Interviewer: What surface does this 87-residue minibinder cover on its target, a DUF3168 domain-containing protein from Clostridium?

The target sequence is: MSKTIELRKLIVKLLKEVNKSVFYENANDKAEYPYIVYNLDNMNTVNYPRNDIILTIDVWDRNKDTVTVETLADKIEDILNMLNKPNEKSFPTFYLEDRMSIDDEDPLIRRRQLKFKIENYYIGG

The starting binder is: NNYKKVMHQIDMITLKVKRKIVKVMKKGDSKKNKKKLKQLNKLHFKLLKHRRKLEKKYEKLKAKGKEDEGKYEIDEDLVKEAKELLQ

The two are predicted to dock like this:
């Protein structure tokens, strides 16, 4: 199994412990609040012995307050920051790099964005 | 500056520590293996912190246009600890 697909499987599994609704890249039109969208971007560095990846996670809610969106963001931070989960070929480590509130034209839309650096060391040989 | 050289040294040690962690995890759940794994995980965390500290120093100098002025040293206590644990 490719290391990218293995990494995505790990991320989805962990995010689904936080919220039932998790989407890669884009939510569909029927997505119900709250939901999570995540993206992976290579940092365009091919470094031996590791590959660096940016994981961007957006937590979306529609609510008059921010309790739900902040609670979900806190949970994501708690489970992912400094996480070490090896598989057969790689050993990624997750670091929280940034967490920010993003405003929307609709004042009831609550959005929190977390960015993690994933340092994915190649341990297989 | 010697940034890339030092960071590569840290990354190679970190790779070896990660490989050892996986090997010890495969040996089973004895008391000796659990103790070894705890020591390796602590070392692993120290290596990650050391790397992040040097990276932040580099980024700060780079933001000032002074990246060529940086001098970086690997933590030799971590190297010694790694040599002992990787045996």
């Amino acid at each position: 199994m490719s290391k990218t697909i293995e990494l995505r499987k790990l991320i989805v599994k962990l995010l689904k412990e936080v919220n039932k609704s998790v989407f890669y890249e884009n939510a569909n039109d029927k997505a119900e609040y709250p939901y999570i969208v995540y993206n992976l971007d290579n940092m365009n560095t091919v470094n031996y012995p590791r590959n660096d990846i940016i994981l961007t996670i957006d937590v979306w809610d529609r609510n008059k307050d921010t309790v739900t969106v902040e609670t979900l963001a806190d949970k994501i931070e708690d489970i992912l920051n400094m996480l070490n989960k090896p598989n057969e070929k790689s050993f990624p480590t997750f670091y929280l790099e940034d967490r920010m509130s993003i405003d929307d034209e609709d004042p009831l839309i609550r959005r929190r964005q977390l960015k993690f650096k994933i340092e994915n060391y190649y341990i297989g040989g | 500056n010697n940034y890339k050289k030092v960071m590569h040294q840290i990354d190679m040690i970190t790779l070896k520590v990660k490989r050892k962690i996986v090997k010890v995890m495969k040996k089973g759940d004895s008391k000796k293996n659990k103790k070894k794994l705890k020591q390796l995980n602590k070392l692993h965390f120290k290596l990650l912190k050391h790397r992040r500290k040097l990276e932040k120093k580099y980024e700060k100098l780079k933001a000032k246009g002074k990246e060529d002025e940086g001098k970086y040293e690997i933590d030799e206590d971590l190297v010694k600890e790694a040599k002992e644990l990787l045996q």

Designer: It covers a patch of strands and the loops beside them. Binder helix 1 lies across target P49, Y121, I123, F91 and P86. Helix 2 meets target M82, N84 and Y95, and a charged area around R50, K117 and E119. Every structure and binding outcome here is a computer prediction, not a measurement. Each variant is built on, and compared with, the best design so far, called the template.

Interviewer: Would H44→F hurt how this binder sticks to the target?

Designer: No, it's predicted to help. Binder H44, on helix 2, rests against target N84. Phenylalanine keeps that contact and also reaches target T93, so the larger ring probably covers this spot more fully. F44 enters the template.

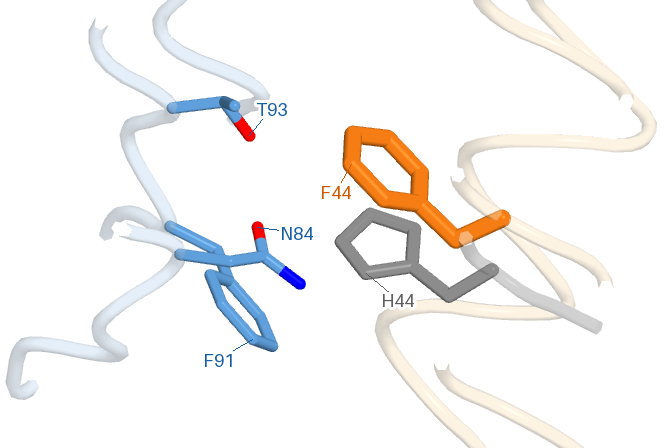
H44→F near target N84, F91 and T93, with the old side chain gray, the new one orange and target residues blue. These views use one predicted model apiece and draw its polar contacts as dashes; the text follows the consensus of the predictions, so the two can differ.

Interviewer: I'm tempted to drop F44→Y from the panel. Would that mean missing a better binder?

Designer: Yes, keep it; predicted binding improves. The ring still sits against target N84 and T93, and its new hydroxyl allows a hydrogen bond to T93. That may suit these polar neighbors, though contacts also shift elsewhere, with binder D11 settling against target Y121. Y44 is carried forward.

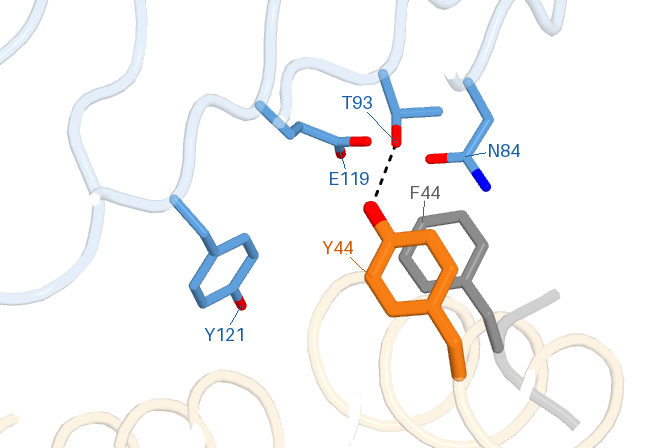
F44→Y with target N84, T93, E119 and Y121.

Interviewer: Would a variant with K18→M and F45→S be a stronger or a weaker candidate?

Designer: Far weaker, the prediction says. Binder K18, on helix 1, lies against target F91 and Y121 and hydrogen-bonds to N84, T93 and the F91 backbone. Methionine loses those bonds and spreads toward Y122 and I123. On helix 2, serine replaces F45's packing on target N84 and T93 with a hydrogen bond to N84. Either mutation could be responsible, and neither is kept.

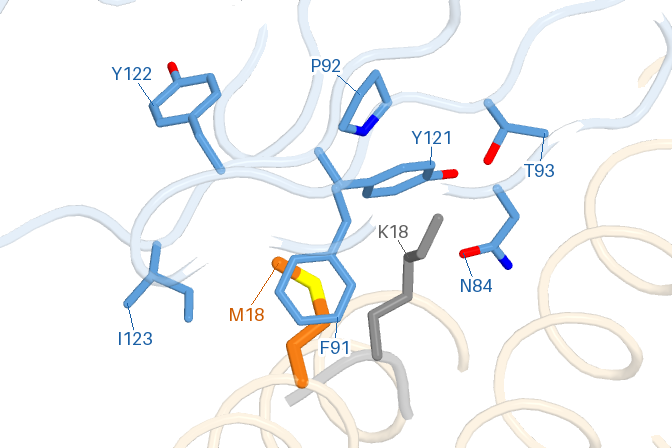
K18→M with target N84, F91, T93 and Y121 to I123.

Interviewer: True or false: relative to the template, K18→M alone would favor binding.

Designer: False; it's predicted to disfavor binding heavily. Methionine has roughly lysine's reach without the charged, hydrogen-bonding tip. But the variant yields no reliable placement on the target, so there are no new contacts to explain the result. This mutation is damaging even with F45 present.

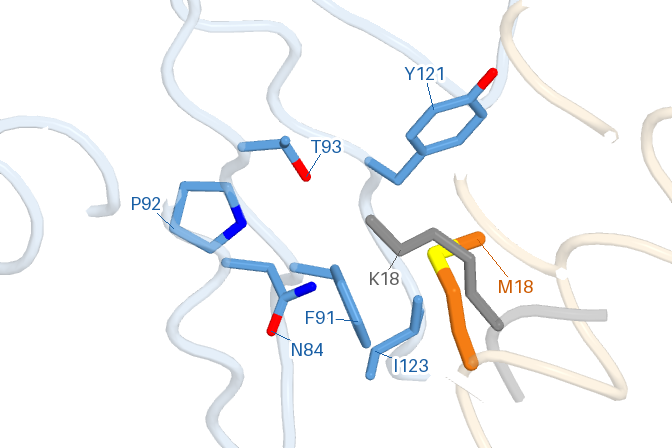
K18→M alone, with target N84, F91, T93 and Y121.

Interviewer: Does the pair R19→K and R52→Q leave affinity intact?

Designer: No, predicted affinity drops. On helix 1, lysine still touches target I123 but lacks R19's hydrogen bond to its backbone. On helix 2, R52 lies against target Y95 and forms a salt bridge with E119, whereas the shorter, neutral glutamine only grazes them. Both losses plausibly matter, but this variant can't separate them.

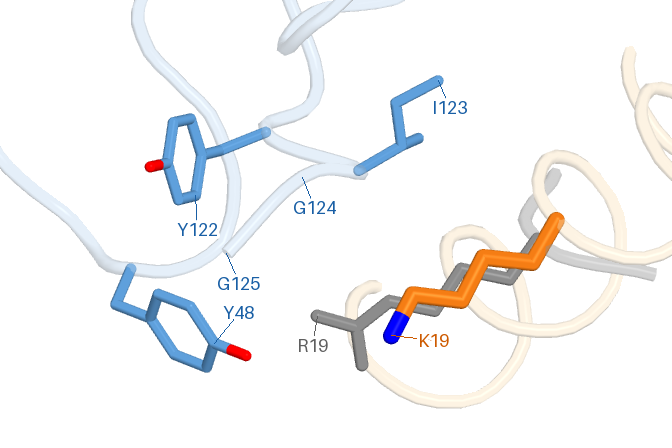
R19→K with target Y122, I123 and G124.

Interviewer: True or false: R19→L together with F45→L makes this a weaker binder.

Designer: True, much weaker by prediction. Binder L19 touches target F91 and I123, but its side chain can't hydrogen-bond to the backbone. L45 finds no lasting contact where phenylalanine reaches target N84 and T93. Either could account for the decline, and the template is unchanged.

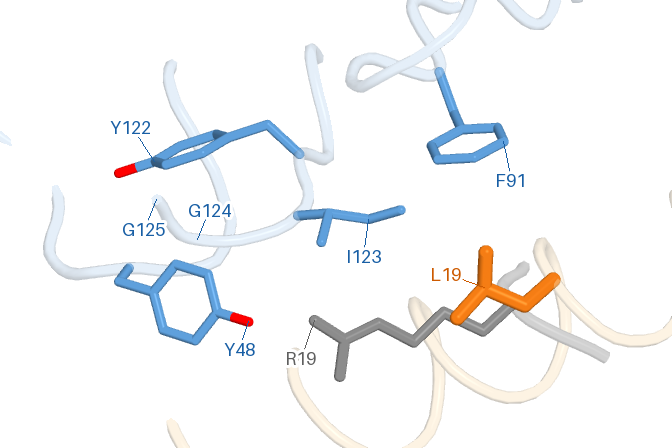
R19→L with target Y48, F91 and I123.

Interviewer: Would R51→Q hurt binding?

Designer: Yes, it's predicted to hurt. Binder R51, on helix 2, lies against target R50, positive beside positive. Glutamine removes that pairing and hydrogen-bonds to R50, which sounds favorable. However, binder L48 and R52 both lose contact with target E119, and R52 pairs with target E97 instead. That rearrangement may outweigh the local relief, so R51 stays.

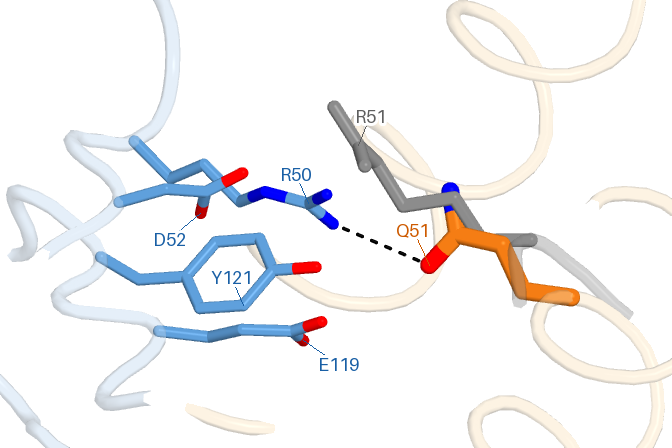
R51→Q with target R50, D52, E119 and Y121.

Interviewer: If I leave out F45→T, am I missing a better binder?

Designer: No, drop it; predicted binding declines sharply. Threonine makes no sustained contact in place of the ring's packing on target N84 and T93, and binder L48 slips off target E119. Position 45 apparently needs a large side chain to span the gap. That fits the serine and leucine variants too, although each carries a second mutation.

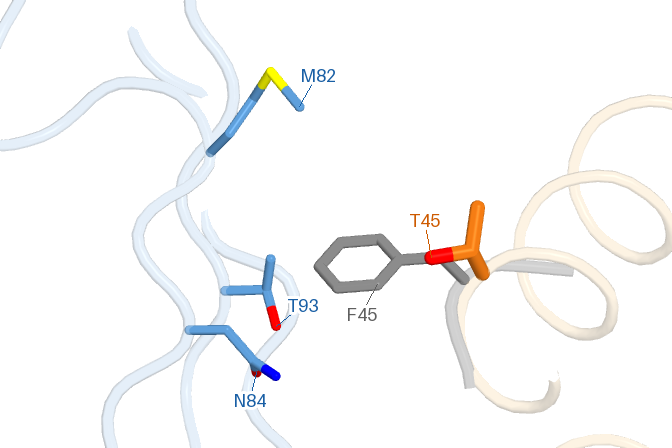
F45→T with target M82, N84 and T93.

Interviewer: Is R19→L on its own a stronger or a weaker candidate?

Designer: Far weaker, it seems from the prediction. Leucine again touches target F91 and I123 without the backbone hydrogen bond, and binder I21 loses F91. Hydrogen bonds appearing elsewhere evidently don't compensate. Arginine's long, flat-tipped side chain probably anchors this edge, since the lysine variant misses the same bond.

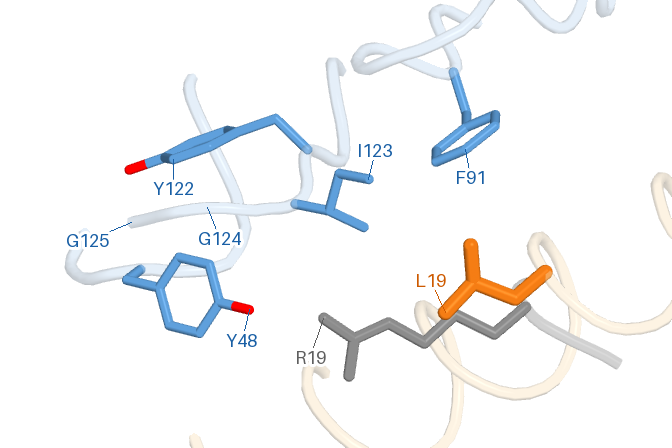
R19→L alone, with target F91, Y122 and I123.

Interviewer: True or false: Y44→Q with K49→R would favor binding.

Designer: True, according to the prediction. Binder Q44 gives up tyrosine's packing and its bond to target T93, and hydrogen-bonds to target N84 instead, amide to amide. Binder F45 gains target M82, and L48 moves from target E119 to Y121. Binder position 49, also on helix 2, has no persistent contact as lysine or arginine. Q44 is the more visible change, but neither mutation is isolated, so they share the credit. Both join the template.

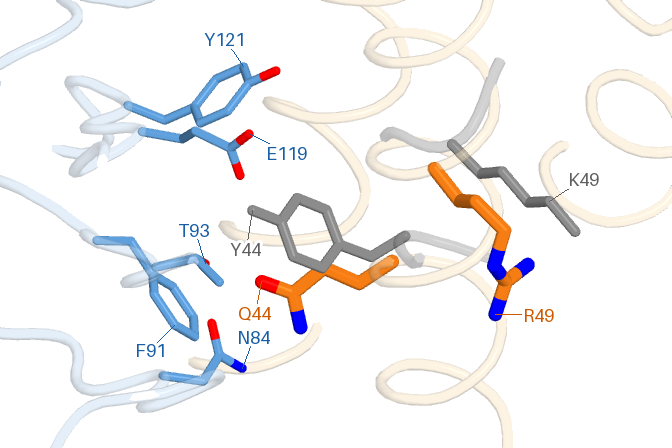
Y44→Q and K49→R with target N84, F91, T93, E119 and Y121.

Interviewer: Does Q44→R preserve affinity?

Designer: No, predicted affinity falls steeply. Arginine leaves target N84 to lie against F91 and hydrogen-bond to T93. Binder K18 and F45 lose their N84 contacts as well. A long cationic side chain may disturb the arrangement around K18. Tyrosine also bonds to T93, so that bond alone can't decide the outcome. Q44 stays.

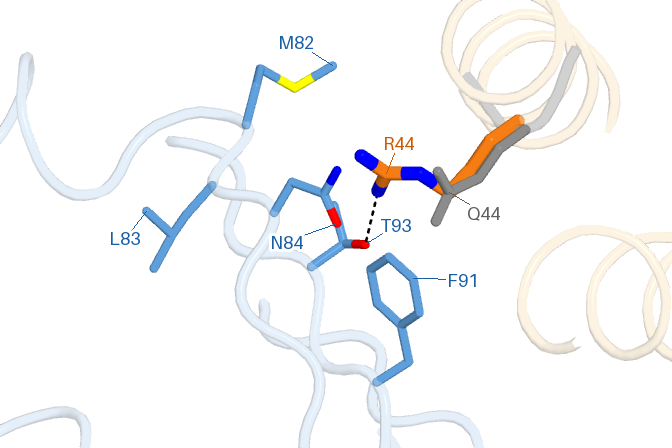
Q44→R with target M82, N84, F91 and T93.

Interviewer: True or false: R52→F weakens binding.

Designer: True, and the predicted loss is large. A ring might be expected to stack on target Y95, but F52 keeps no stable contact. Both the Y95 packing and the salt bridge to target E119 disappear. Arginine's reach and charge seem to be what this site needs, consistent with the glutamine variant.

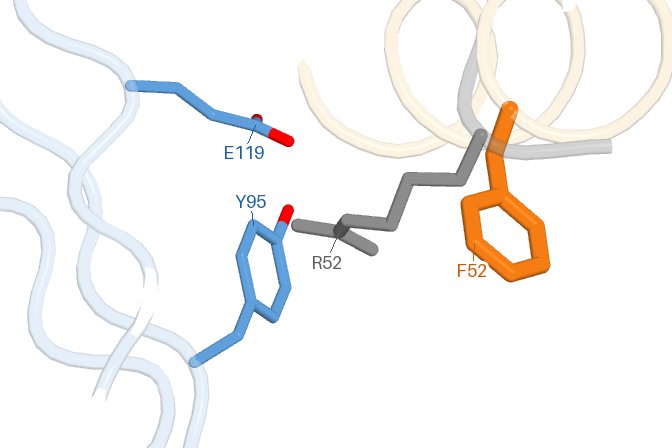
R52→F with target Y95 and E119.

Interviewer: Would K18→I hurt how the binder sticks?

Designer: No, the prediction shows no real effect. Isoleucine keeps the packing on target F91 and Y121 and loses lysine's hydrogen bonds, while binder Q44 picks up one to target T93. So those lysine bonds are dispensable here, perhaps because Q44 partly substitutes. The methionine variants have Y44, and the contacts don't settle why they fare so differently. With no gain, the template keeps K18.

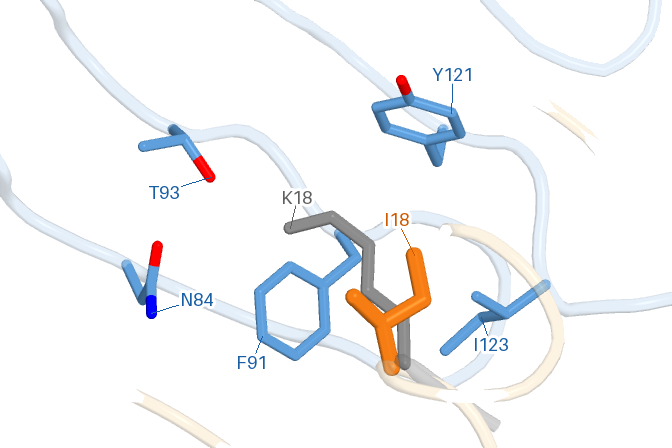
K18→I with target N84, F91, T93 and Y121.

Interviewer: Suppose I drop K18→Y from the panel. Do I miss a better binder?

Designer: No, its predicted binding is far poorer. Tyrosine touches target P86, S90, F91, Y121 and I123, and hydrogen-bonds to the backbone of N87 and S90. Yet lysine's bonds are gone, binder R19 loses its bond to target I123, and binder L15 loses I123 too. The bulky ring probably gains its contacts by displacing useful ones along helix 1.

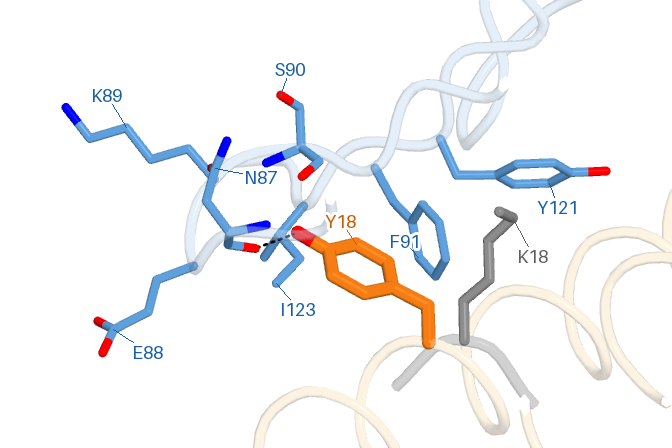
K18→Y with target N87, S90, F91, Y121 and I123.

Interviewer: Would D11→I be a stronger or a weaker candidate?

Designer: Much weaker, going by the prediction. Binder D11, on helix 1, nestles against target P49, R50 and Y121 and hydrogen-bonds to Y121. Isoleucine retains only P49, and binder L48 loses target T93 and Y121. A small acidic side chain likely suits this corner because it accepts the tyrosine's hydrogen bond beside a positive arginine.

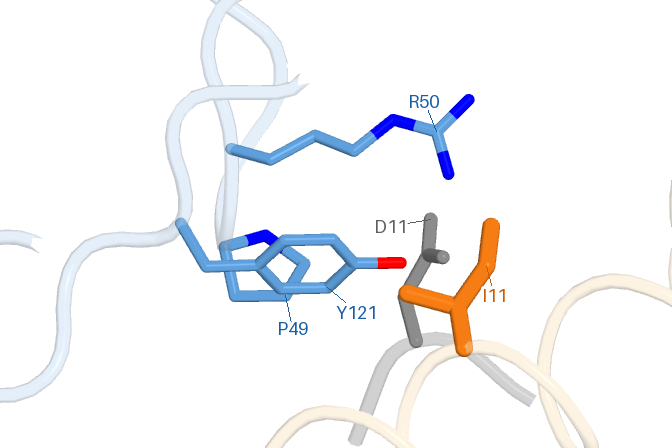
D11→I with target P49, R50 and Y121.

Interviewer: True or false: E55→W would favor binding.

Designer: False; it's expected to disfavor it. Binder E55, on helix 2, forms a salt bridge with target K117, despite sitting near the negative target D52. Tryptophan holds no regular contact at all. The salt bridge appears to be worth more than the nearby repulsion costs.

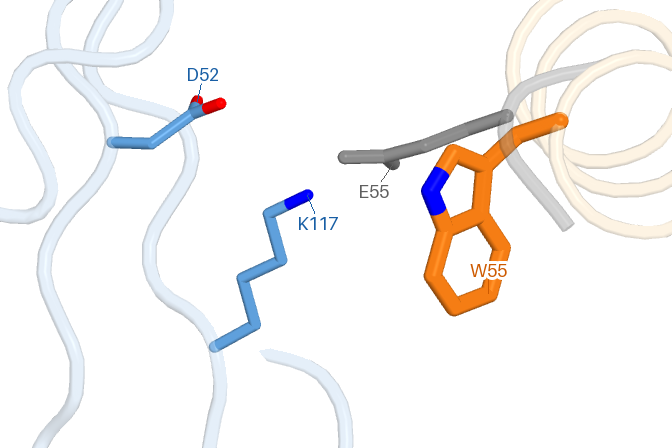
E55→W with target D52 and K117.

Interviewer: Which design comes out best overall?

Designer: The template carrying H44→Q and K49→R, with position 44 having passed through phenylalanine and tyrosine. Its predicted binding is far better than the starting binder's, and its interface is modelled with confidence.

Its sequence is: NNYKKVMHQIDMITLKVKRKIVKVMKKGDSKKNKKKLKQLNKLQFKLLRHRRKLEKKYEKLKAKGKEDEGKYEIDEDLVKEAKELLQ

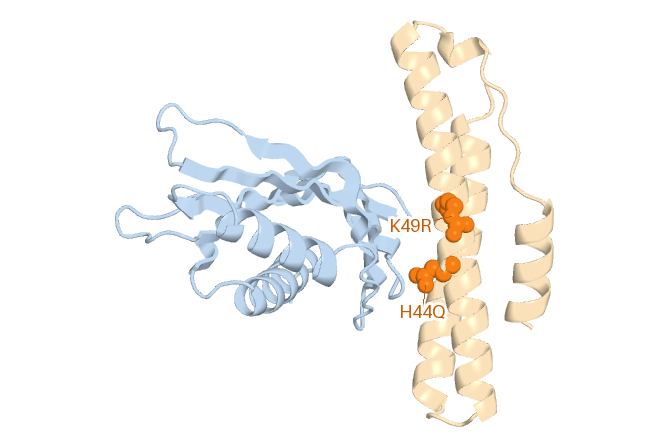
The whole final complex, with the target pale blue, the binder pale orange and the side chains that differ from the start as orange spheres.

Interviewer: What does this target want from a binder?

Designer: On helix 1, the predictions favor an acidic D11 at target R50 and Y121, and R19 reaching the backbone of target I123. Position 18 takes lysine or isoleucine against target F91 and Y121. Binder M12, L15, I21, V22 and M25 supply nonpolar packing, though no variant tests them.

On helix 2, they favor an uncharged residue at 44 beside target N84, best of all glutamine in combination with R49, and a large ring at 45. They also favor keeping R51, along with R52 for target Y95 and E119, and E55 for target K117.

They disfavor methionine or tyrosine at 18, arginine at 44, a small residue at 45, and hydrophobic replacements at 11, 19, 52 and 55. Neither adding contacts nor removing a like-charge pair guarantees better predicted binding, because neighboring interactions can be lost in the exchange.